Client: The target is a putative redox protein from Archaeoglobaceae, described as a regulator of disulfide bond formation: MKVRKSVDCIGMFCPTPLFEARKAVEEVEVGEIVEVLADDPSAKKDIPEWAERAGHEVVDVKEDDGVFIIKIRRGV

The starting binder is a nanobody: QLQLVESGGGLVQAGGSLRLSCTASGSTYDMGWFRQGPGKEREFVAYIDASRDRIYYADSVKGRFTISRDNAKNTLYLQMNSLKSEDTAVYYCAADPTPYSPAMVWGKGTRVTVSS

The two are predicted to dock like this:
């Protein structure tokens, strides 16, 4: 999957990673993928939940050494 | 289409207070205040998560700023106390017109200048 934009939210705390993810999704075209890196535990729940309910698609969620890597395809 | 109009900005001396208002033209869910200082990126200030009944503040404003909402007036407020020069910015109101909106709607902003 080709990532159009990657956002580094490591070291940020709730709710900032969510707002950065939302900003990034608005900046890509529908069908394009945003990758979000975050280490706040709230982000691994909050970002996918928002994305799915807002009409986007969470295409991948991975965790590597305490960092969550969340890929979101803009749906609308 | 939802529109947001901010007011209450101005010039104030350090240590002073201001109250910002944001009137919405229609239904809103989550609402918040963001700000953009000179030469900086827009940053989160305070936020009401209506779906979770939670209020969040940026660390830099905790204890000094209070966000509140009057649903009867369709108005969001930001009470800003103990203002510092670092609080100088254009303050933007933002709101979700539906639950879990794809994008927030933004006001045009109101300028706050804190002088020493």
């Amino acid at each position: 999957m080709k990532v159009r934009k990657s956002v580094d939210c490591i070291g940020m705390f709730c709710p900032t990673p969510l707002f950065e993810a939302r900003k990034a999704v608005e900046e890509v075209e529908v069908g394009e993928i945003v990758e979000v890196l975050a280490d706040d535990p709230s982000a691994k729940k909050d970002i996918p939940e928002w994305a799915e309910r807002a009409g986007h698609e969470v295409v991948d969620v991975k965790e590597d050494d305490g960092v969550f890597i969340i890929k979101i395809r803009r749906g609308v | 289409q939802l529109q947001l109009v901010e007011s209450g900005g101005g010039l104030v001396q350090a240590g002073g207070s201001l109250r910002l208002s944001c009137t919405a033209s229609g239904s809103t869910y989550d609402m918040g205040w963001f700000r953009q200082g000179p030469g900086k990126e827009r940053e989160f200030v305070a936020y009401i998560d209506a779906s979770r009944d939670r209020i969040y503040y940026a660390d830099s404003v905790k204890g000094r700023f209070t966000i509140s909402r009057d649903n009867a007036k369709n108005t969001l407020y930001l009470q800003m106390n103990s203002l510092k020069s670092e609080d100088t910015a254009v303050y933007y109101c933002a709101a979700d017109p539906t639950p879990y909106s794809p994008a927030m709607v933004w006001g045009k902003g109101t300028r706050v200048t804190v002088s020493s």

What does the site look like?

Consultant: It is mostly helical, with loops contributing. Numbering runs sequentially along each chain, with no antibody scheme. The binder's Phe34, Phe44 and Tyr47 gather around target Phe19, while Phe44 also meets target Pro15, and Tyr56 covers target Cys14 and Pro15. Salt bridges join binder Glu41 to target Lys23, Arg52 to Asp46 and Glu49, and Asp96 to Arg22.

In the binder's CDR3 loop, Tyr100 lies against target Trp50 and Arg53, and Ser101 makes backbone hydrogen bonds with target Arg22 and Trp50. Pro102, Ala103 and Met104 rest on target Val76, Glu26 and Arg22, respectively. None of these binders has been made or tested, so every structure and binding effect is a prediction.

Client: What does Ser101→Arg/Pro102→Asn do to the starting binder?

Consultant: It gives a large predicted loss. No reliable pose emerges, so the fate of the bonds to target Arg22 and Trp50, and of the contact with Val76, is unknown. A bulky arginine or the loss of proline's rigidity could each disturb the loop. The starting design remains the current lead.

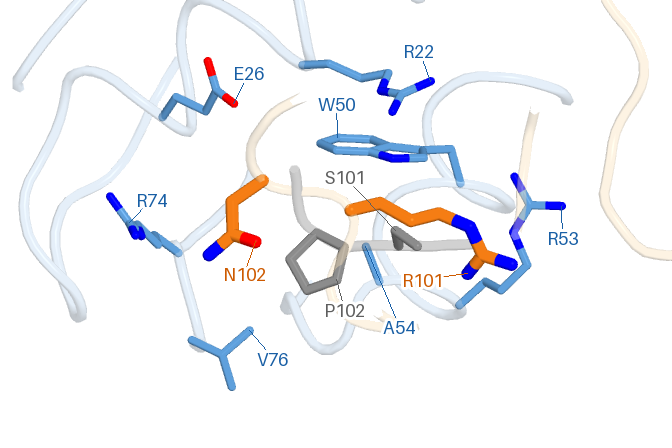
Ser101→Arg/Pro102→Asn near target Arg22, Trp50 and Val76, with old side chains gray, new ones orange and target residues blue. The close-ups each come from a single predicted structure, whose polar contacts are dashed; a bond that most other predictions lack is treated as absent in the text.

Client: And Pro97→Ala/Tyr100→Arg?

Consultant: That design comes out far behind in the prediction. Binder Pro97 has no lasting target contact, whereas Tyr100 leans on target Trp50 and hydrogen-bonds to Arg53. The variant cannot be placed with confidence. Proline may shape the loop without touching the target, but the effects of the substitutions cannot be separated.

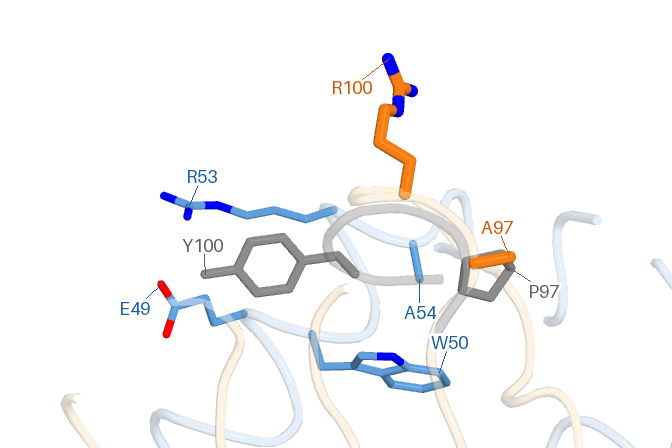
Pro97→Ala/Tyr100→Arg laid onto the earlier design's pose, beside target Glu49, Trp50, Arg53 and Ala54.

Client: How about Arg52→Glu/Ser101→Thr?

Consultant: It is expected to reduce affinity sharply. Binder Arg52 pairs with target Asp46 and Glu49, so glutamate would plausibly turn attraction into repulsion. Threonine also adds a branch beside the backbone that bonds to target Arg22 and Trp50. With no dependable pose, both explanations are inferences.

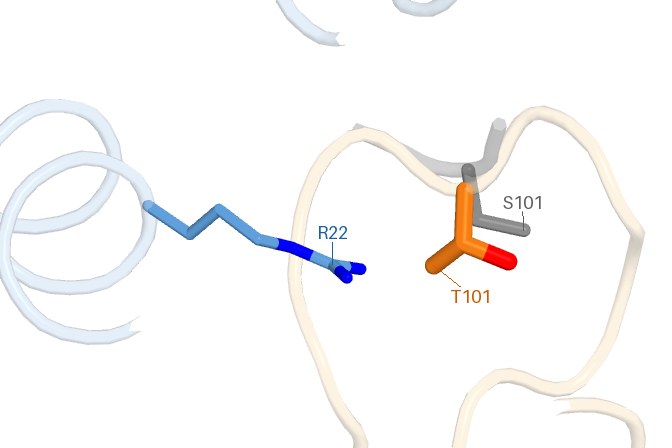
The Ser101→Thr substitution beside target Arg22.

Client: What happens with Tyr47→Trp/Ser51→Arg?

Consultant: This is a predicted gain, and the design becomes the current lead. Tryptophan keeps tyrosine's contact with target Phe19 and offers a broader aromatic face. Arg51 grazes target Glu49, where serine had no stable partner. Elsewhere, binder Tyr100 gains packing and a hydrogen bond with target Glu49, and Met104 reaches Phe19. Better burial of that hydrophobic ring may contribute, though neither substitution can take the credit alone.

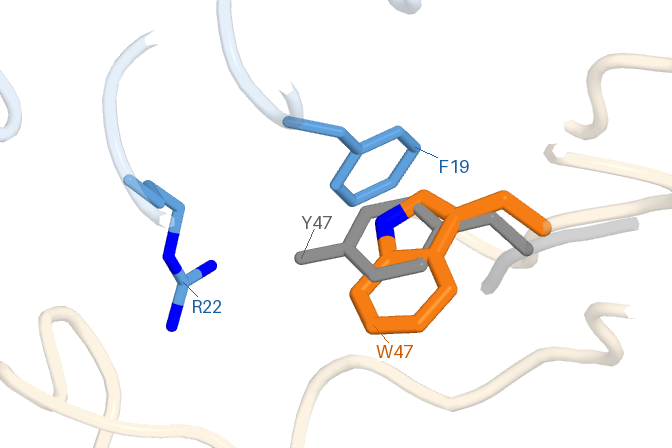
Tyr47→Trp with target Phe19 and Arg22.

Client: On that lead, what about Pro102→Met?

Consultant: It is expected to be a much weaker binder. Proline sits against target Val76, and the methionine variant has no trustworthy pose. Both side chains are hydrophobic, which suggests that proline's compact shape or its restraint on the backbone is what matters.

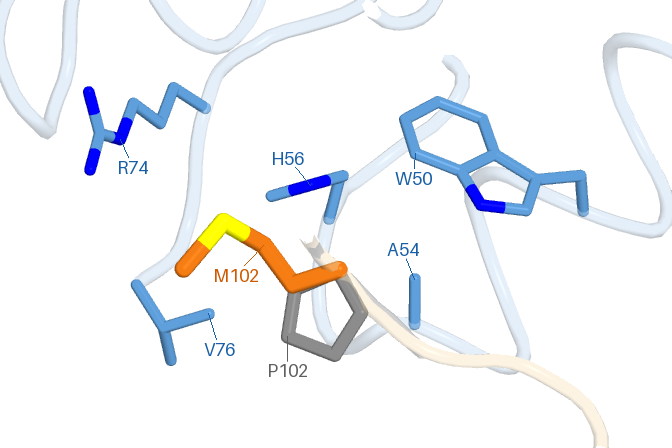
Pro102→Met among target Trp50, Ala54, His56, Arg74 and Val76.

Client: How does Tyr100→Arg/Ala103→Arg fare?

Consultant: It is expected to enhance affinity, and both substitutions join the current lead. Alanine only brushes target Arg22 and Glu26, but Arg103 lies along Glu26 and hydrogen-bonds to the backbone of target Val76, despite the positive charge of target Arg74 nearby. Arg100 gives up tyrosine's hold on target Glu49 and merely skims Arg53 and Ala54.

The binder's Ser101 loses its backbone bonds, while Pro99 gains one to target Arg53, and Arg51 settles against that same arginine despite their like charges. The contacts point to position 103 as the likelier source of the gain, without proving it. Evidently Arg100, also part of an earlier losing pair, is acceptable in this setting.

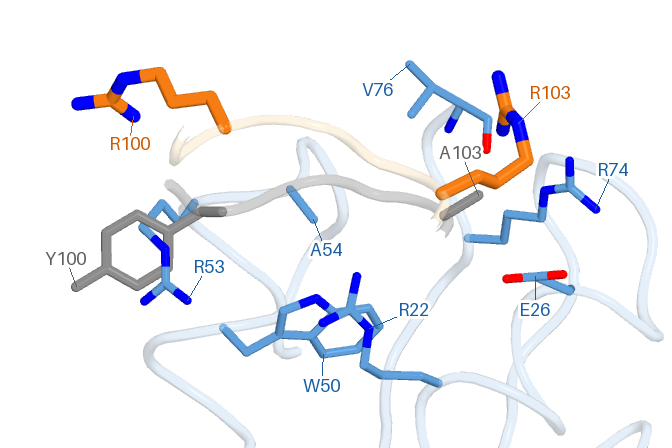
Tyr100→Arg/Ala103→Arg with target residues including Glu26, Arg53, Arg74 and Val76.

Client: What if the earlier pair is reversed, with Trp47→Tyr/Arg51→Ser?

Consultant: The reversal is predicted to be very harmful. It removes the tryptophan on target Phe19 and the arginine on target Arg53, and leaves the binding mode uncertain. The remodelled loop seems to need at least one of them, so both stay.

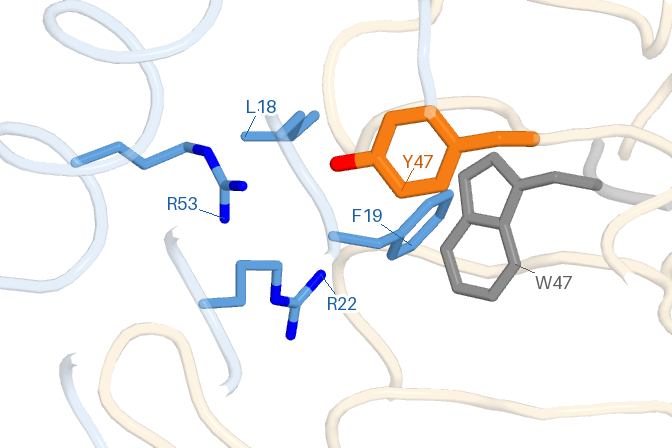
Trp47→Tyr with target Leu18, Phe19, Arg22 and Arg53.

Client: And Arg103→Leu alone?

Consultant: That brings a large predicted loss. Leucine still touches target Glu26 and avoids the like charge with Arg74, but its side chain cannot hydrogen-bond to the Val76 backbone. That bond, perhaps along with a positive charge near Glu26, appears to outweigh any repulsion.

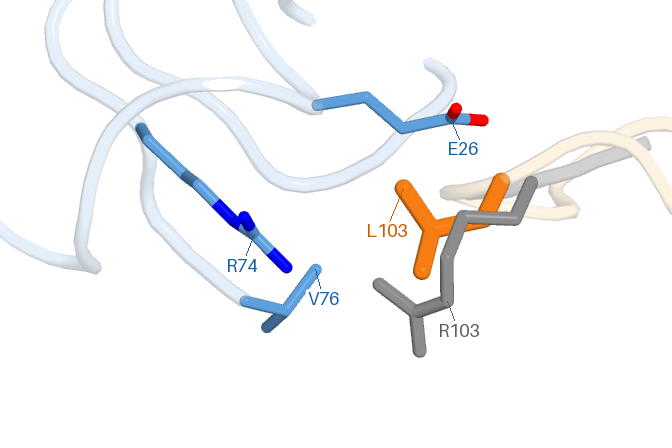
Arg103→Leu beside target Glu26, Arg74 and Val76.

Client: What does Arg51→Asn/Arg103→Lys give?

Consultant: A design that falls far behind in the prediction, with no well-defined pose. Asparagine may be too short to lie against target Arg53. Lysine keeps the charge near target Glu26 but may not reproduce arginine's bond to Val76. Either could be responsible.

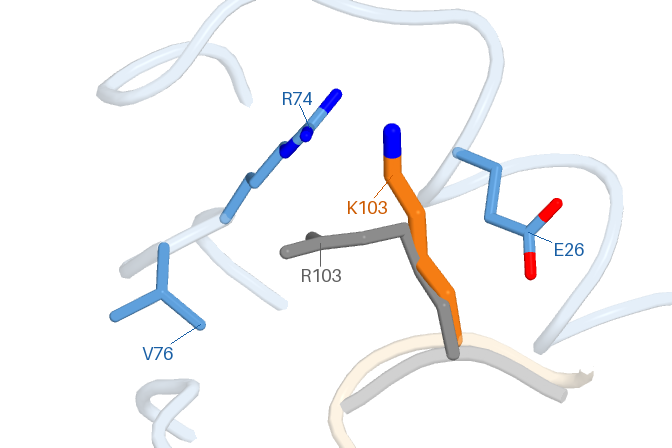
Arg103→Lys beside target Glu26, Arg74 and Val76.

Client: How about Pro99→Trp/Ser101→Asp?

Consultant: Predicted affinity drops steeply. Trp99 keeps the backbone bond to target Arg53 and adds packing there, while Asp101 loses serine's faint touch on target Arg22 and Ala54. Their neighbours rearrange: binder Arg51 leaves target Arg53 for a salt bridge with Glu49, and Pro102 leaves target Val76 for Trp50 and a backbone bond with Arg22. Several of these changes look attractive, so the contacts do not readily explain the loss.

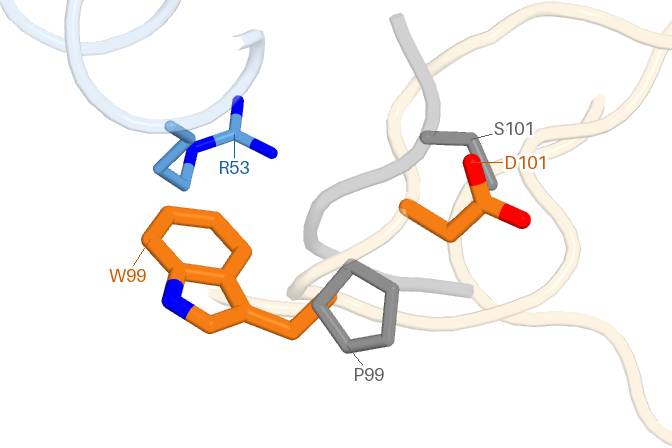
Pro99→Trp/Ser101→Asp with target Arg53.

Client: What is the outcome for Arg51→Lys/Tyr56→Val?

Consultant: It is expected to bind far more weakly, and its placement is unresolved. Binder Tyr56 spreads its ring across target Cys14 and Pro15, which the smaller valine would struggle to cover. Lysine also lacks the flat guanidinium group that may help Arg51 lie against target Arg53.

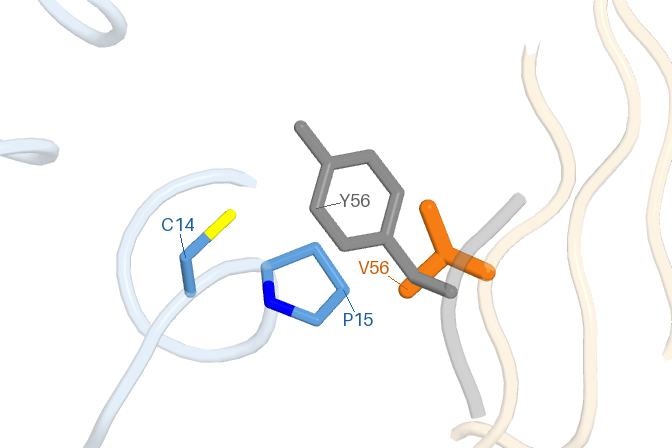
Tyr56→Val next to target Cys14 and Pro15.

Client: And Arg51→Ile/Tyr56→Val?

Consultant: Again the predicted loss is large. Isoleucine keeps contact with target Arg53 without the like charge, while valine holds target Pro15 but loses Cys14. Valine is common to both designs, making it a reasonable suspect, although it never appears alone.

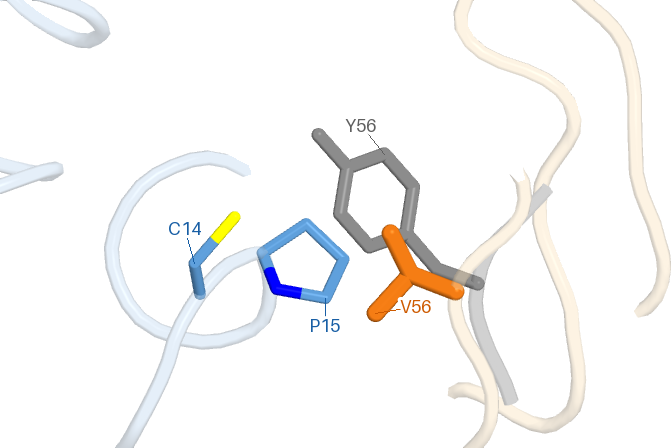
Tyr56→Val in the Ile51 design, with target Cys14 and Pro15.

Client: What does Ser101→Trp do?

Consultant: It is predicted to be strongly harmful. Serine lightly touches target Arg22 and Ala54, and tryptophan keeps only the marginal contact with Ala54. So small a difference hardly explains the result. The loop may need a small residue here to hold its shape.

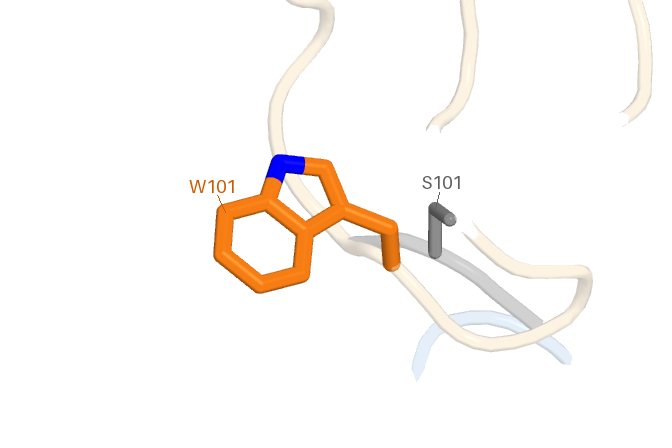
Ser101→Trp, with no target residue close enough to be drawn.

Client: What about Asp30→Ser?

Consultant: It comes out ahead in the prediction and is carried into the current lead. Neither residue makes a persistent target contact, but binder Arg100 now rests more fully on target Arg53. Removing a negative charge may alter the neighbouring loops or the overall electrostatics, though the contacts offer no direct explanation.

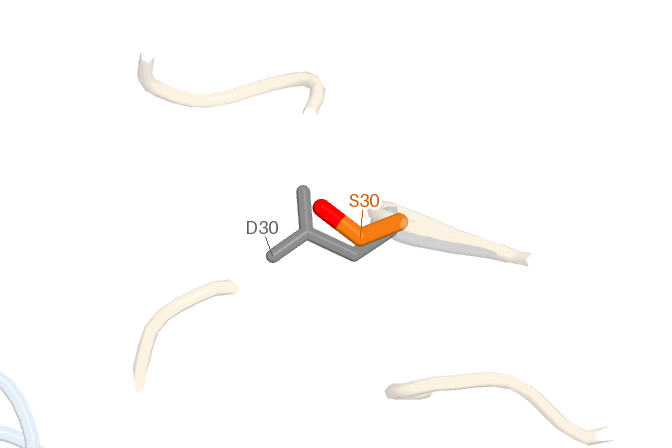
Asp30→Ser, with no target residue near enough to show.

Client: How does Trp47→Tyr/Arg103→His compare?

Consultant: It is expected to reduce affinity greatly. Tyrosine still meets target Phe19, and histidine packs with and hydrogen-bonds to target Glu26. However, the bond to the Val76 backbone disappears, as does binder Arg100's packing on target Arg53. This fits a need for arginine's reach at 103, but the smaller ring at 47 may share the blame.

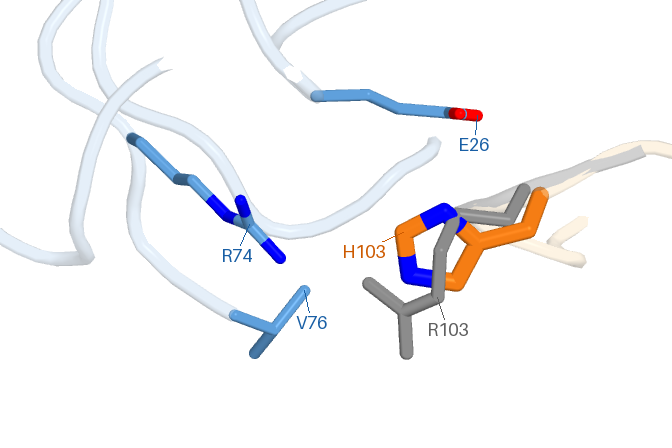
Arg103→His beside target Glu26, Arg74 and Val76.

Client: And Arg100→His?

Consultant: That is predicted to be harmless but no real help, so the current lead keeps arginine. Packing against target Arg53 gives way to a hydrogen bond with its backbone, apparently an even exchange.

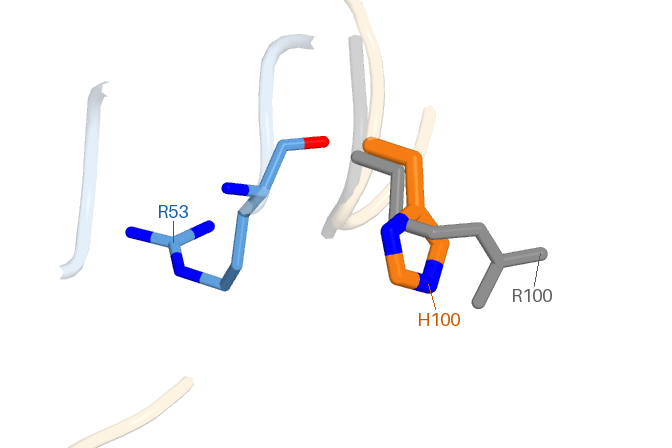
Arg100→His next to target Arg53.

Client: What happens with Pro99→Glu/Arg100→Ala?

Consultant: The design comes out about level in the prediction, and the current lead stands. Glu99 keeps the backbone bond to target Arg53 and adds packing, while Ala100 only grazes target Arg53 and Ala54. Either these side chains matter little, or one substitution offsets the other.

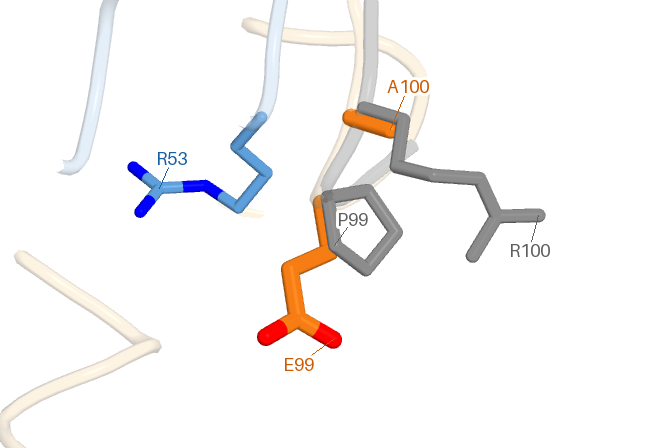
Pro99→Glu/Arg100→Ala next to target Arg53.

Client: What does Tyr56→Arg give?

Consultant: A large predicted loss. Arginine keeps the contacts with target Cys14 and Pro15 and even adds a salt bridge to Asp46. Yet binder Glu41 loses its bridge to target Lys23, and Arg51 comes away from target Arg53. The new pairing may shift the binder at the expense of the wider interface.

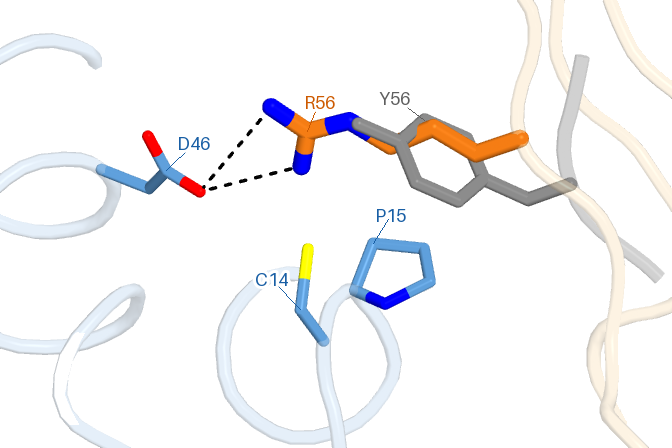
Tyr56→Arg with target Cys14, Pro15 and Asp46.

Client: Which design is best overall?

Consultant: The one carrying Asp30→Ser/Tyr47→Trp/Ser51→Arg/Tyr100→Arg/Ala103→Arg. It has a confidently modelled interface and is expected to be a much stronger binder than the starting design.

Its sequence is: QLQLVESGGGLVQAGGSLRLSCTASGSTYSMGWFRQGPGKEREFVAWIDARRDRIYYADSVKGRFTISRDNAKNTLYLQMNSLKSEDTAVYYCAADPTPRSPRMVWGKGTRVTVSS

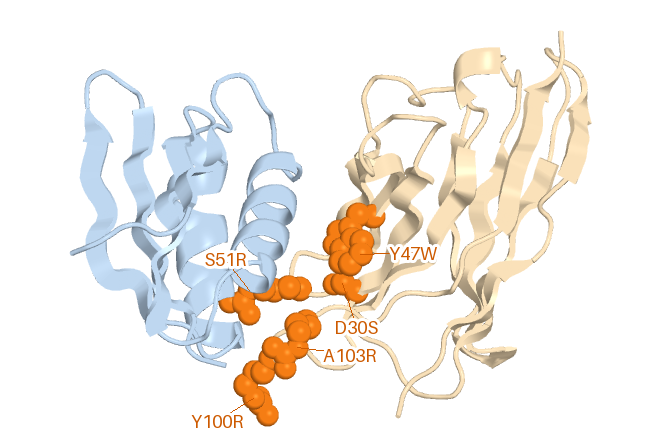
The whole final complex, with the target pale blue, the binder pale orange and side chains that differ from the start as orange spheres.

Client: So what does this target want from a binder?

Consultant: The predictions favor a hydrophobic core supported by complementary charges. Binder Phe34, Phe44, Trp47 and Met104 surround target Phe19, and Tyr56 covers target Cys14 and Pro15. Acidic residues at binder positions 41 and 96 meet target Lys23 and Arg22, while Arg52 meets target Asp46 and Glu49. Trp47 and Arg51 are favored together, though their separate contributions remain unresolved.

In the binder's CDR3, the preference is for a small serine at 101, proline at 102 against target Val76, and arginine at 103, long enough to lie along target Glu26 and bond to the Val76 backbone. Positions 99 and 100 look more tolerant, and serine is preferred to aspartate at 30, outside the contact surface.

The predictions argue against bulk at 101, replacing Pro102, Arg103 or Tyr56, and probably reversing the charge at 52. They also favor judging the interface as a whole, since a nearby like charge can be acceptable, while a new salt bridge can accompany a large predicted loss.